A helical minibinder for a (2Fe-2S) ferredoxin

The target is a (2Fe-2S) ferredoxin from Alteromonadaceae, one of a family of small iron-sulfur proteins that carry electrons. The site lies mostly on loops and mixes aromatic and aliphatic side chains with histidines, cysteines and charged groups.

Target sequence: MIVDSKQPQVCVNKDARFTFEGEDNLLIAMEKQNIDVHYHCREGFCGACRTKICKGKVEYVIDPLAFIDDDEVLVCCCIPVGDVELQTY

Starting binder, 67 residues: NSYRMRRRIRRRIRRIRRVIRMTRQTIRELEAQGPNISPRDREDLANLYLVLAKLIAELPILEAMLQ

Predicted complex (target, then binder):
Amino acid sequence: MIVDSKQPQVCVNKDARFTFEGEDNLLIAMEKQNIDVHYHCREGFCGACRTKICKGKVEYVIDPLAFIDDDEVLVCCCIPVGDVELQTY
Amino acid sequence: NSYRMRRRIRRRIRRIRRVIRMTRQTIRELEAQGPNISPRDREDLANLYLVLAKLIAELPILEAMLQ
């Protein structure tokens, strides 16, 4: 298996850019960058952390139970697969 | 009713019961903010009631599958 050592790049609101360093989920990574993200549960049921995904893909580490649109992700429940572009509400 | 299918149904039931409990607690916390609750938190509260209703409706269907 070929190991890709490049870490995912995360762009938020077209201005905040950082490297995902293996945090447990995107919400934790965004908080480390002082990006304010709305949440109540961090467990995928409240939907408050829903964020628009403009480019890229995520992998869910907690199955979401909240209602989300096709172009949305729950950042408290997922990690990026490759580079991603996000837009907070 | 295969053993693997029944295990998946039981796992989903356990998660749904846990999430119902947690959803009710989060609702209580948001409602405790009273009339000054933010518009965003009010929208989240409405969504939590919808999730709660969905899970409460799903639970007996899953339980019937184990009969």

Every structure and outcome here comes from computational prediction, and none has been measured.

In the starting model, the binder's first helix runs past target Leu65, Phe45 and His40, while its second reaches from target His38 to Phe67. Each variant is made from the best design so far, called the parent, and compared with it. Substitutions are always in the binder.

Variant 1. Glutamate goes in place of Thr23, which rests on target Phe45, and tyrosine in place of Asp44, which hydrogen-bonds to target His38 and His40 and touches Ala48. With these in place, the target is predicted to be engaged worse than by the parent, which stays. No reliable bound arrangement emerges, so the reason is a guess: tyrosine may crowd the histidines, or a charge may suit the phenyl ring poorly.

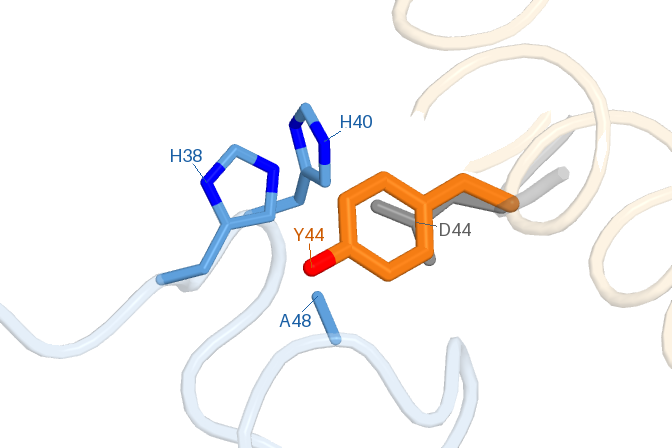
Tyrosine in place of Asp44 near target His38, His40 and Ala48, with the old side chain gray, the new one orange and target residues blue. Dashes in these pictures mark polar contacts in a single prediction; the description keeps to bonds found in a majority of the models.

Variant 2. Leucine goes in place of Met22, which lies against target Glu43 and Phe45, and phenylalanine in place of Leu48, which touches target Phe45 and Cys46. The predicted direction for binding is downward, and the parent stays. The new contacts are uncertain, though a rigid ring may not fit the space that Leu48 fills.

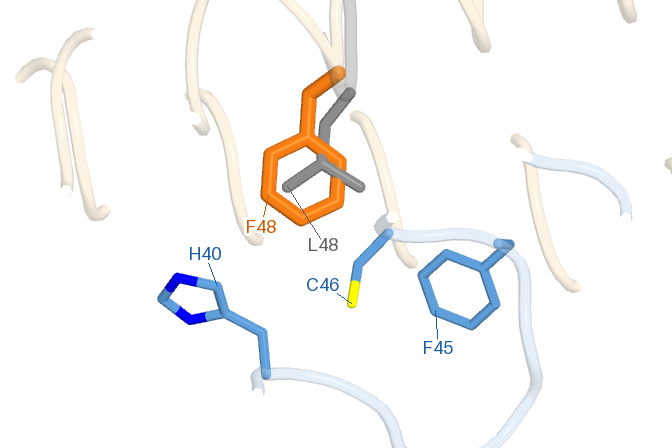
Phenylalanine in place of Leu48, with target His40, Phe45 and Cys46.

Variant 3. This has glycine in place of Leu30, glutamine in place of Asn47 and phenylalanine in place of Lys54. Leu30 touches target His40, Asn47 grazes target Arg50, and Lys54 lies on target Phe67 while hydrogen-bonding to the Leu65 backbone. So changed, the binder is predicted to underperform the parent and is set aside. Its placement is unresolved. Glycine may loosen the first helix, and a phenylalanine side chain cannot supply lysine's hydrogen bond.

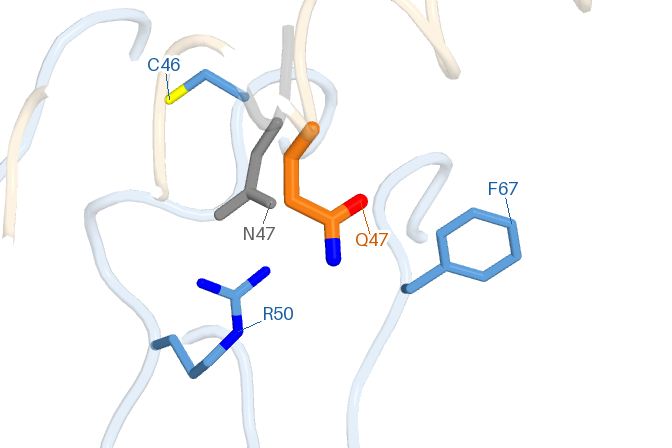
Glutamine in place of Asn47, with target Cys46, Arg50 and Phe67.

Variant 4. The second helix takes serine in place of Asp44, alanine in place of Leu48 and phenylalanine in place of Leu50. The old residues meet the target's histidine pair, its Phe45 and Cys46, and its Phe67, respectively. Together the substitutions hurt predicted binding and are dropped. The model finds no convincing complex, perhaps because the shorter side chains leave the middle of the interface underfilled.

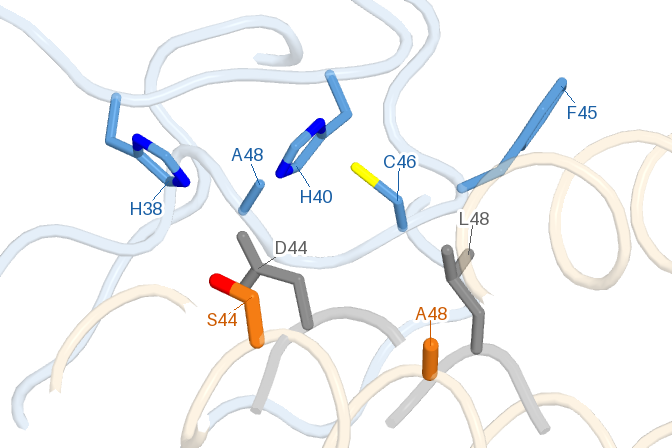
Serine in place of Asp44 and alanine in place of Leu48, with target His38, His40, Phe45, Cys46 and Ala48.

Variant 5. Phenylalanine goes in place of Met22, beside target Glu43 and Phe45; methionine in place of Arg40, on target His38; and leucine in place of Lys54, at target Leu65 and Phe67. The target is expected to be engaged less well than by the parent, which remains. No dependable contacts can be read. All three newcomers are nonpolar, and losing lysine's bond to the target backbone is one possible cost.

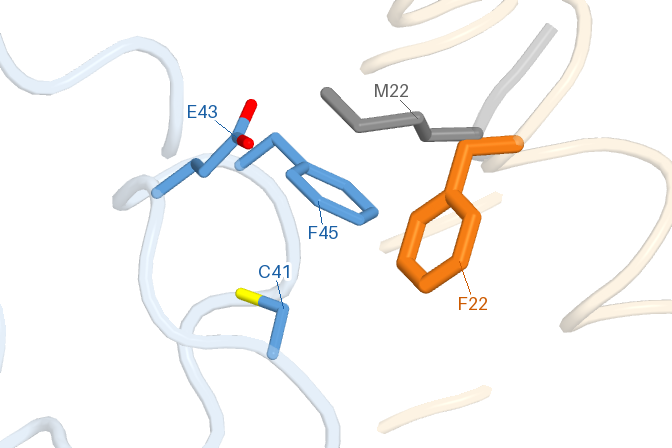
Phenylalanine in place of Met22, with target Cys41, Glu43 and Phe45.

Variant 6. Serine goes in place of Arg40, arginine in place of Asn47 and phenylalanine in place of Lys54. The originals respectively touch target His38, brush target Arg50 and meet target Leu65 and Phe67. Computed binding moves downward, so nothing is kept. The bound geometry is unclear, but the new arginine could be repelled by target Arg50, and Lys54 is again missing.

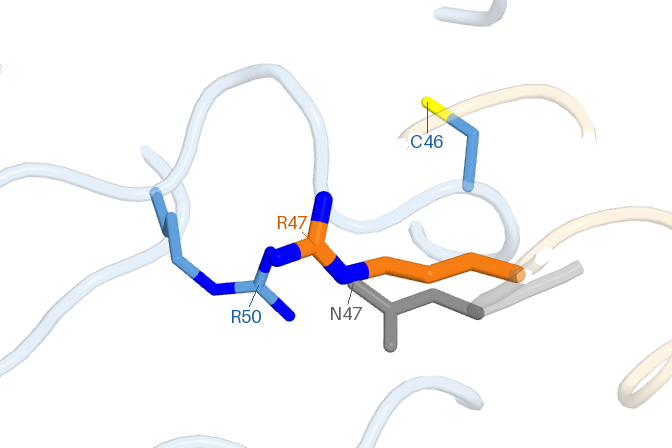
Arginine in place of Asn47, with target Cys46 and Arg50.

Variant 7. Alanine in place of Met22 and arginine in place of Thr23 alter first-helix neighbors that both lean on target Phe45, with Met22 also reaching target Glu43. With this pair, the binder underperforms the parent in the prediction and is discarded. It settles into no trustworthy position. Alanine may leave the ring uncovered, or arginine may be too large for threonine's spot.

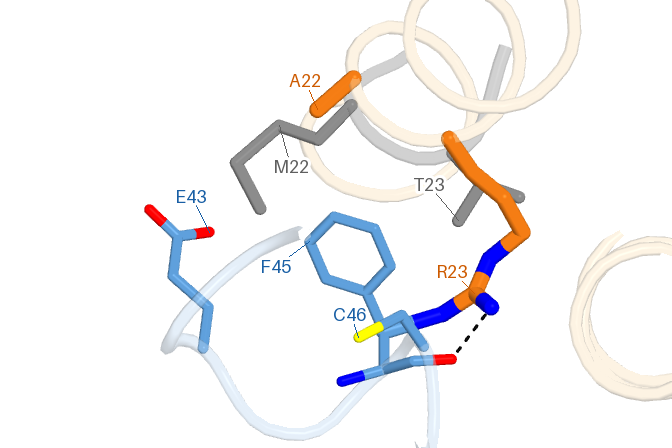
Alanine in place of Met22 and arginine in place of Thr23, with target Glu43, Phe45 and Cys46.

Variant 8. Valine goes in place of Asp41, which hydrogen-bonds to target His38, and threonine in place of Lys54, which meets target Leu65 and Phe67. The pair hurts modelled binding, and the parent stands. Without a credible complex, general chemistry is the only guide: both newcomers branch at the beta carbon, which can be awkward in a helix, and neither is likely to reproduce the old hydrogen bond.

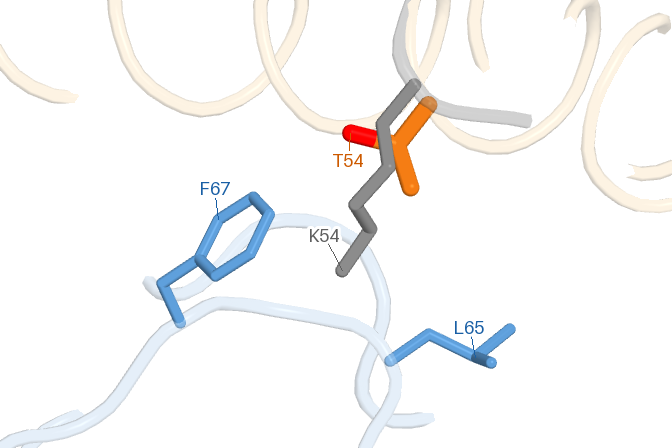
Threonine in place of Lys54, with target Leu65 and Phe67.

Variant 9. This has glycine in place of Thr23, glutamate in place of Gln25 and phenylalanine in place of Arg40. Thr23 touches target Phe45, Gln25 has no lasting partner, and Arg40 rests on target His38. The target is predicted to be engaged about as well as by the parent, which is retained. Gly23 and Phe40 only skim the old partners, and Glu25 makes no steady contact. Binder Asn47 gains a hydrogen bond to target Arg50, while binder Leu30 loses touch with target His40, so small gains and losses may cancel.

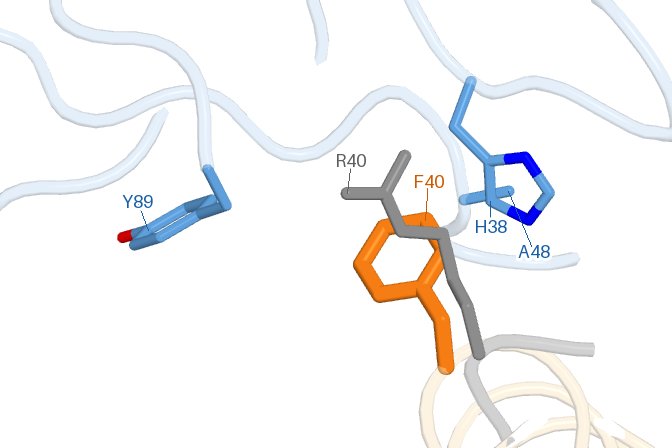
Phenylalanine in place of Arg40, with target His38, Ala48 and Tyr89.

Variant 10. Glutamate goes in place of both Thr26, which touches target His40, and Asp44, which bonds to both target histidines. Arginine goes in place of Lys54, at target Leu65 and Phe67. The direction of predicted binding is downward, leaving the parent unchanged. No firm model of the complex results. Two substitutions preserve charge, so their extra length may matter, but the added acid at position 26 could equally be responsible.

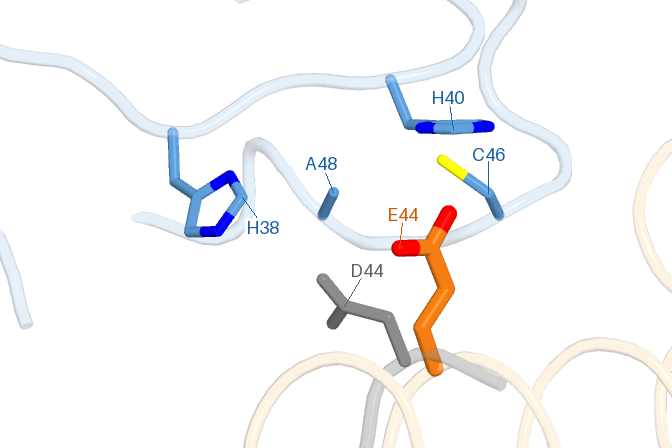
Glutamate in place of Asp44, with target His38, His40, Cys46 and Ala48.

Variant 11. Serine goes in place of Val19, which nestles against target Phe45 and Leu65. With it come methionine in place of Arg40, by target His38, and threonine in place of Lys54, by target Leu65 and Phe67. This binder is expected to underperform the parent and goes no further. Its docking is uncertain, though a small polar serine is plausibly a poor partner for that nonpolar patch.

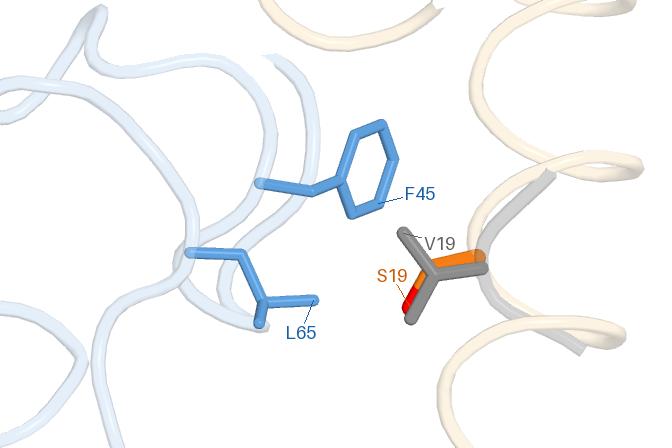
Serine in place of Val19, with target Phe45 and Leu65.

Variant 12. Histidine in place of Arg40 and glutamate in place of Asp41 change partners of target His38, while alanine in place of Leu48 changes a partner of target Phe45 and Cys46. The set hurts computed binding and is not adopted. The new contacts cannot be assigned with confidence, but as in variant 4, trimming Leu48 may leave a gap.

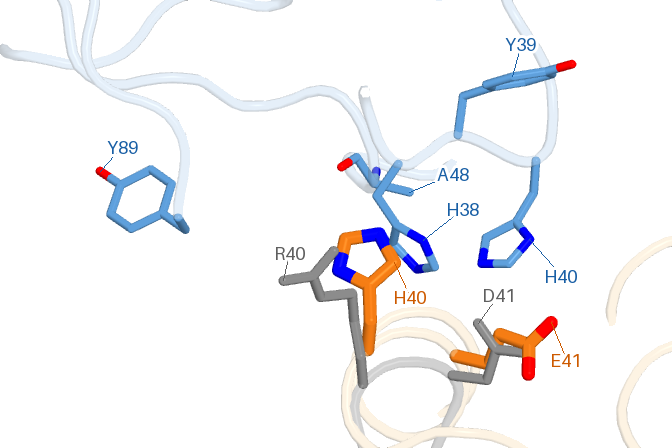
Histidine in place of Arg40 and glutamate in place of Asp41, laid onto the parent's pose near target His38, Tyr39 and His40.

Variant 13. This has methionine in place of Arg12, phenylalanine in place of Arg15 and lysine in place of Asp41. Arg12 just reaches target Leu65, Arg15 lies on it and hydrogen-bonds to the target's Asp63 backbone, and Asp41 bonds to target His38. Predicted engagement is worse than with the parent, which stays. No clear binding mode appears, possibly because the hydrogen bonds of Arg15 and Asp41 help locate the helices.

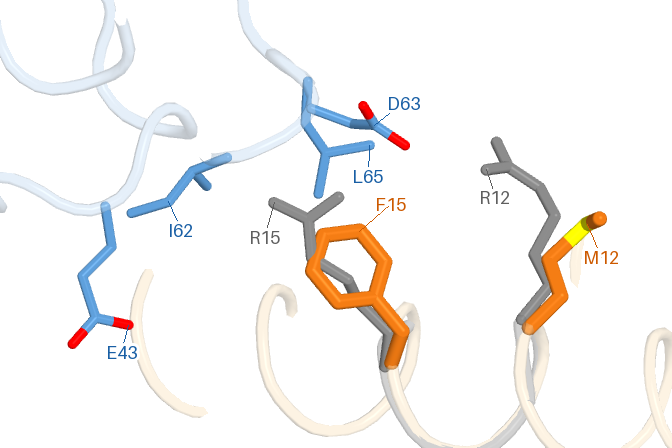
Phenylalanine in place of Arg15 and methionine in place of Arg12, laid onto the parent's pose near target Glu43, Ile62, Asp63 and Leu65.

Variant 14. Lysine goes in place of Arg40, on target His38, and serine in place of Leu48, on target Phe45 and Cys46. Modelled binding heads downward, and neither is kept. The complex is poorly defined. Since lysine keeps arginine's charge, the loss of leucine's nonpolar bulk seems the likelier cause, although the two are not tested apart.

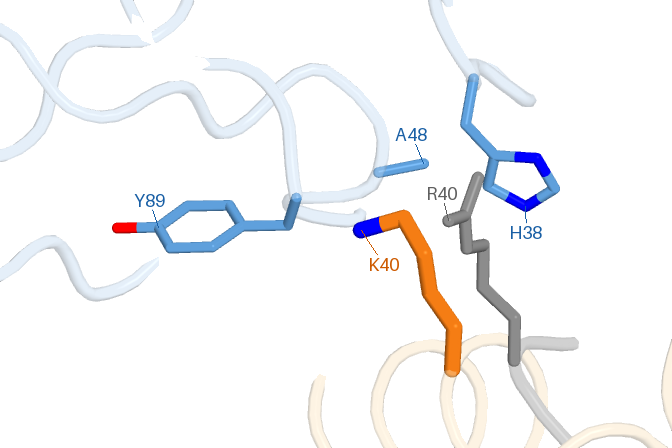
Lysine in place of Arg40, with target His38, Ala48 and Tyr89.

Variant 15. Aspartate goes in place of Thr26, against target His40; tryptophan in place of Asp41, bonded to target His38; and glutamine in place of Asn47, at the fringe of target Arg50. With these, the binder is computed to underperform the parent and is dropped. There are no reliable contacts to explain this, though tryptophan may be too bulky beside the histidines.

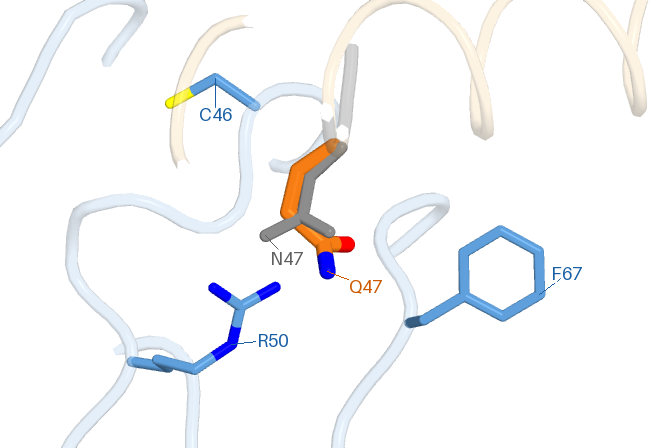
Glutamine in place of Asn47, laid onto the parent's pose near target Cys46, Arg50 and Phe67.

Variant 16. Methionine goes in place of Val19, on target Phe45 and Leu65; serine in place of Arg40, on target His38; and isoleucine in place of Val51, on target Phe67. The combination hurts predicted binding, so the parent continues. The model cannot place this binder securely. The valines may occupy spaces too snug for larger side chains.

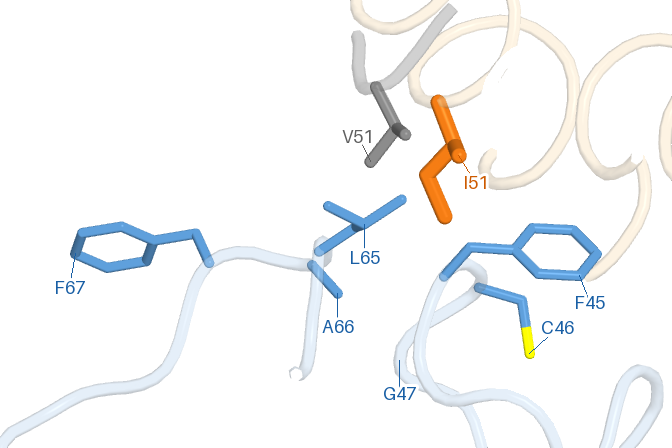
Isoleucine in place of Val51, with target Phe45, Cys46, Leu65 and Phe67.

Variant 17. Arginine goes in place of both Met22, which lies against target Glu43 and Phe45, and Leu50, which touches target Phe67. With these in place, the target is predicted to be engaged better than by the parent, and this variant becomes the new parent. Binder Arg22 still covers target Phe45, and adds a salt bridge to target Glu43 and a hydrogen bond to the target's Cys41 backbone. Binder Arg50 keeps the contact with target Phe67. Elsewhere, binder Glu43 pairs with target Arg50, and binder Arg40 bonds to the target's Ala48 backbone, though it also nears the like charge of target Arg50. Arginine probably suits position 22 because its hydrocarbon stem does methionine's job while its tip finds polar partners, but the two substitutions cannot be credited separately.

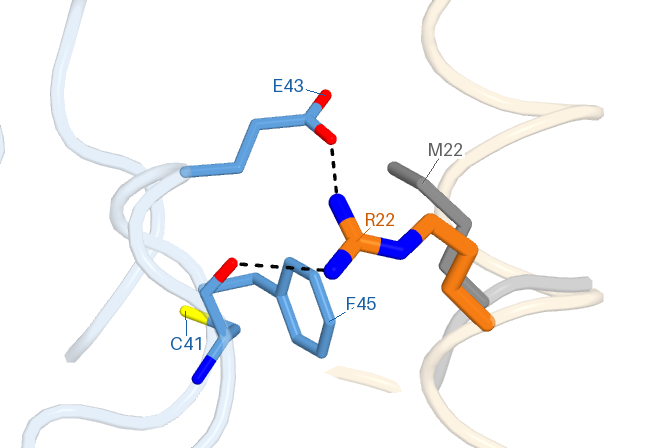
Arginine in place of Met22, with target Cys41, Glu43 and Phe45.

Variant 18. This has tyrosine in place of Leu30, phenylalanine in place of Arg40 and arginine in place of binder Glu43. Leu30 touches target His40, Arg40 meets target His38 and Ala48 near target Arg50, and Glu43 forms a salt bridge with that same arginine. Predicted binding moves sharply upward, and all three pass into the new parent. Tyr30 stays on target His40. Phe40 settles among target His38, Ala48, Arg50 and Tyr89, and its backbone hydrogen-bonds to target Arg50. Binder Arg43 lies along target Arg50 despite their like charges, forming salt bridges with target Asp69 and Glu72. Binder Glu29 gains a hydrogen bond to target His40, and binder Asn47 bonds to the target's Phe45 backbone and touches Ala66, while binder Asp41 and Asp44 give up their hydrogen bonds to the histidines. The ring probably fills a hollow while the target's acids offset the repulsion between arginines. Phe40 brings no net gain in variant 9, so any benefit from it seems to depend on its company.

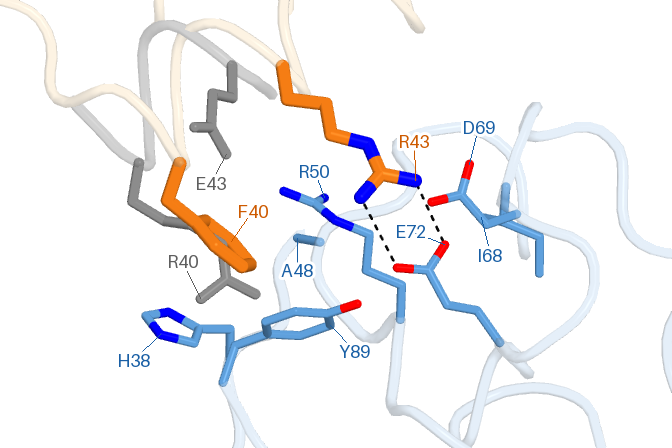
Phenylalanine in place of Arg40 and arginine in place of binder Glu43, with target His38, Ala48, Arg50, Asp69, Glu72 and Tyr89.

Variant 19. Lysine goes in place of Arg43, which lies along target Arg50 and pairs with target Asp69 and Glu72. Glutamine goes in place of Asp44, which now touches target Ala48 and forms a salt bridge with target Arg50. With these, the binder is predicted to underperform the parent by a wide margin, and the parent stays. Lys43 keeps the bridge to target Glu72 but loses Asp69, and remains close to target Arg50. Gln44 still touches target Ala48 but offers that arginine only a neutral hydrogen bond, and binder Phe40 loses its backbone bond to it. The likely cost is a weaker charge network around an unrelieved repulsion, with each substitution's share unknown.

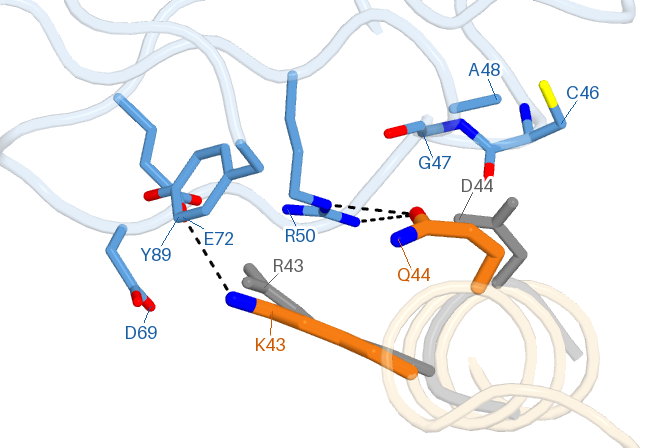
Lysine in place of Arg43 and glutamine in place of Asp44, with target Ala48, Arg50, Asp69 and Glu72.

The best design overall is variant 18, which is predicted to bind far better than the start and has a confidently modelled interface. It carries Arg22 and Arg50 from variant 17, together with Tyr30, Phe40 and Arg43.

Final sequence: NSYRMRRRIRRRIRRIRRVIRRTRQTIREYEAQGPNISPFDRRDLANLYRVLAKLIAELPILEAMLQ

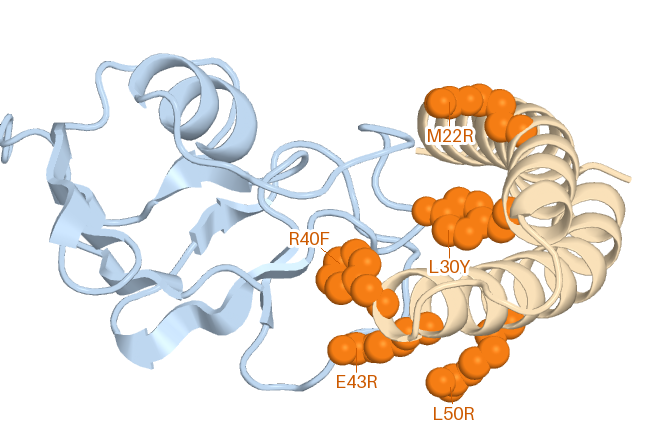
The whole final complex, with the target pale blue, the binder pale orange and side chains that differ from the start as orange spheres.

The predictions favor a closely fitted nonpolar center over target Phe45, Leu65 and Phe67. Binder Val19, Leu48, Val51 and Leu55 supply it with aliphatic side chains of moderate size. Small Thr23 sits at its edge, the long side chains of binder Arg50 and Lys54 lie on target Phe67, and the amide of Asn47 hydrogen-bonds to the target backbone.

Around that center, they favor arginines at binder positions 15, 18 and 22 facing target Glu43, with binder Thr26, Glu29 and Tyr30 attending target His40. Near target Arg50, they favor a combination: an aromatic ring at binder position 40, an arginine at 43 that reaches both target Asp69 and Glu72, and an aspartate at 44 to pair with the target's positive charge.

The predictions argue against resizing Val19 or Leu48, placing a charge at position 23 or an acid at 26, and replacing Asp41, Asp44 or Lys54. Every variant that does so fares worse, although always alongside other substitutions, so these are cautions and not isolated effects. Even swaps that preserve charge deserve care, since the favored side chains appear to match this site in reach as well as in chemistry.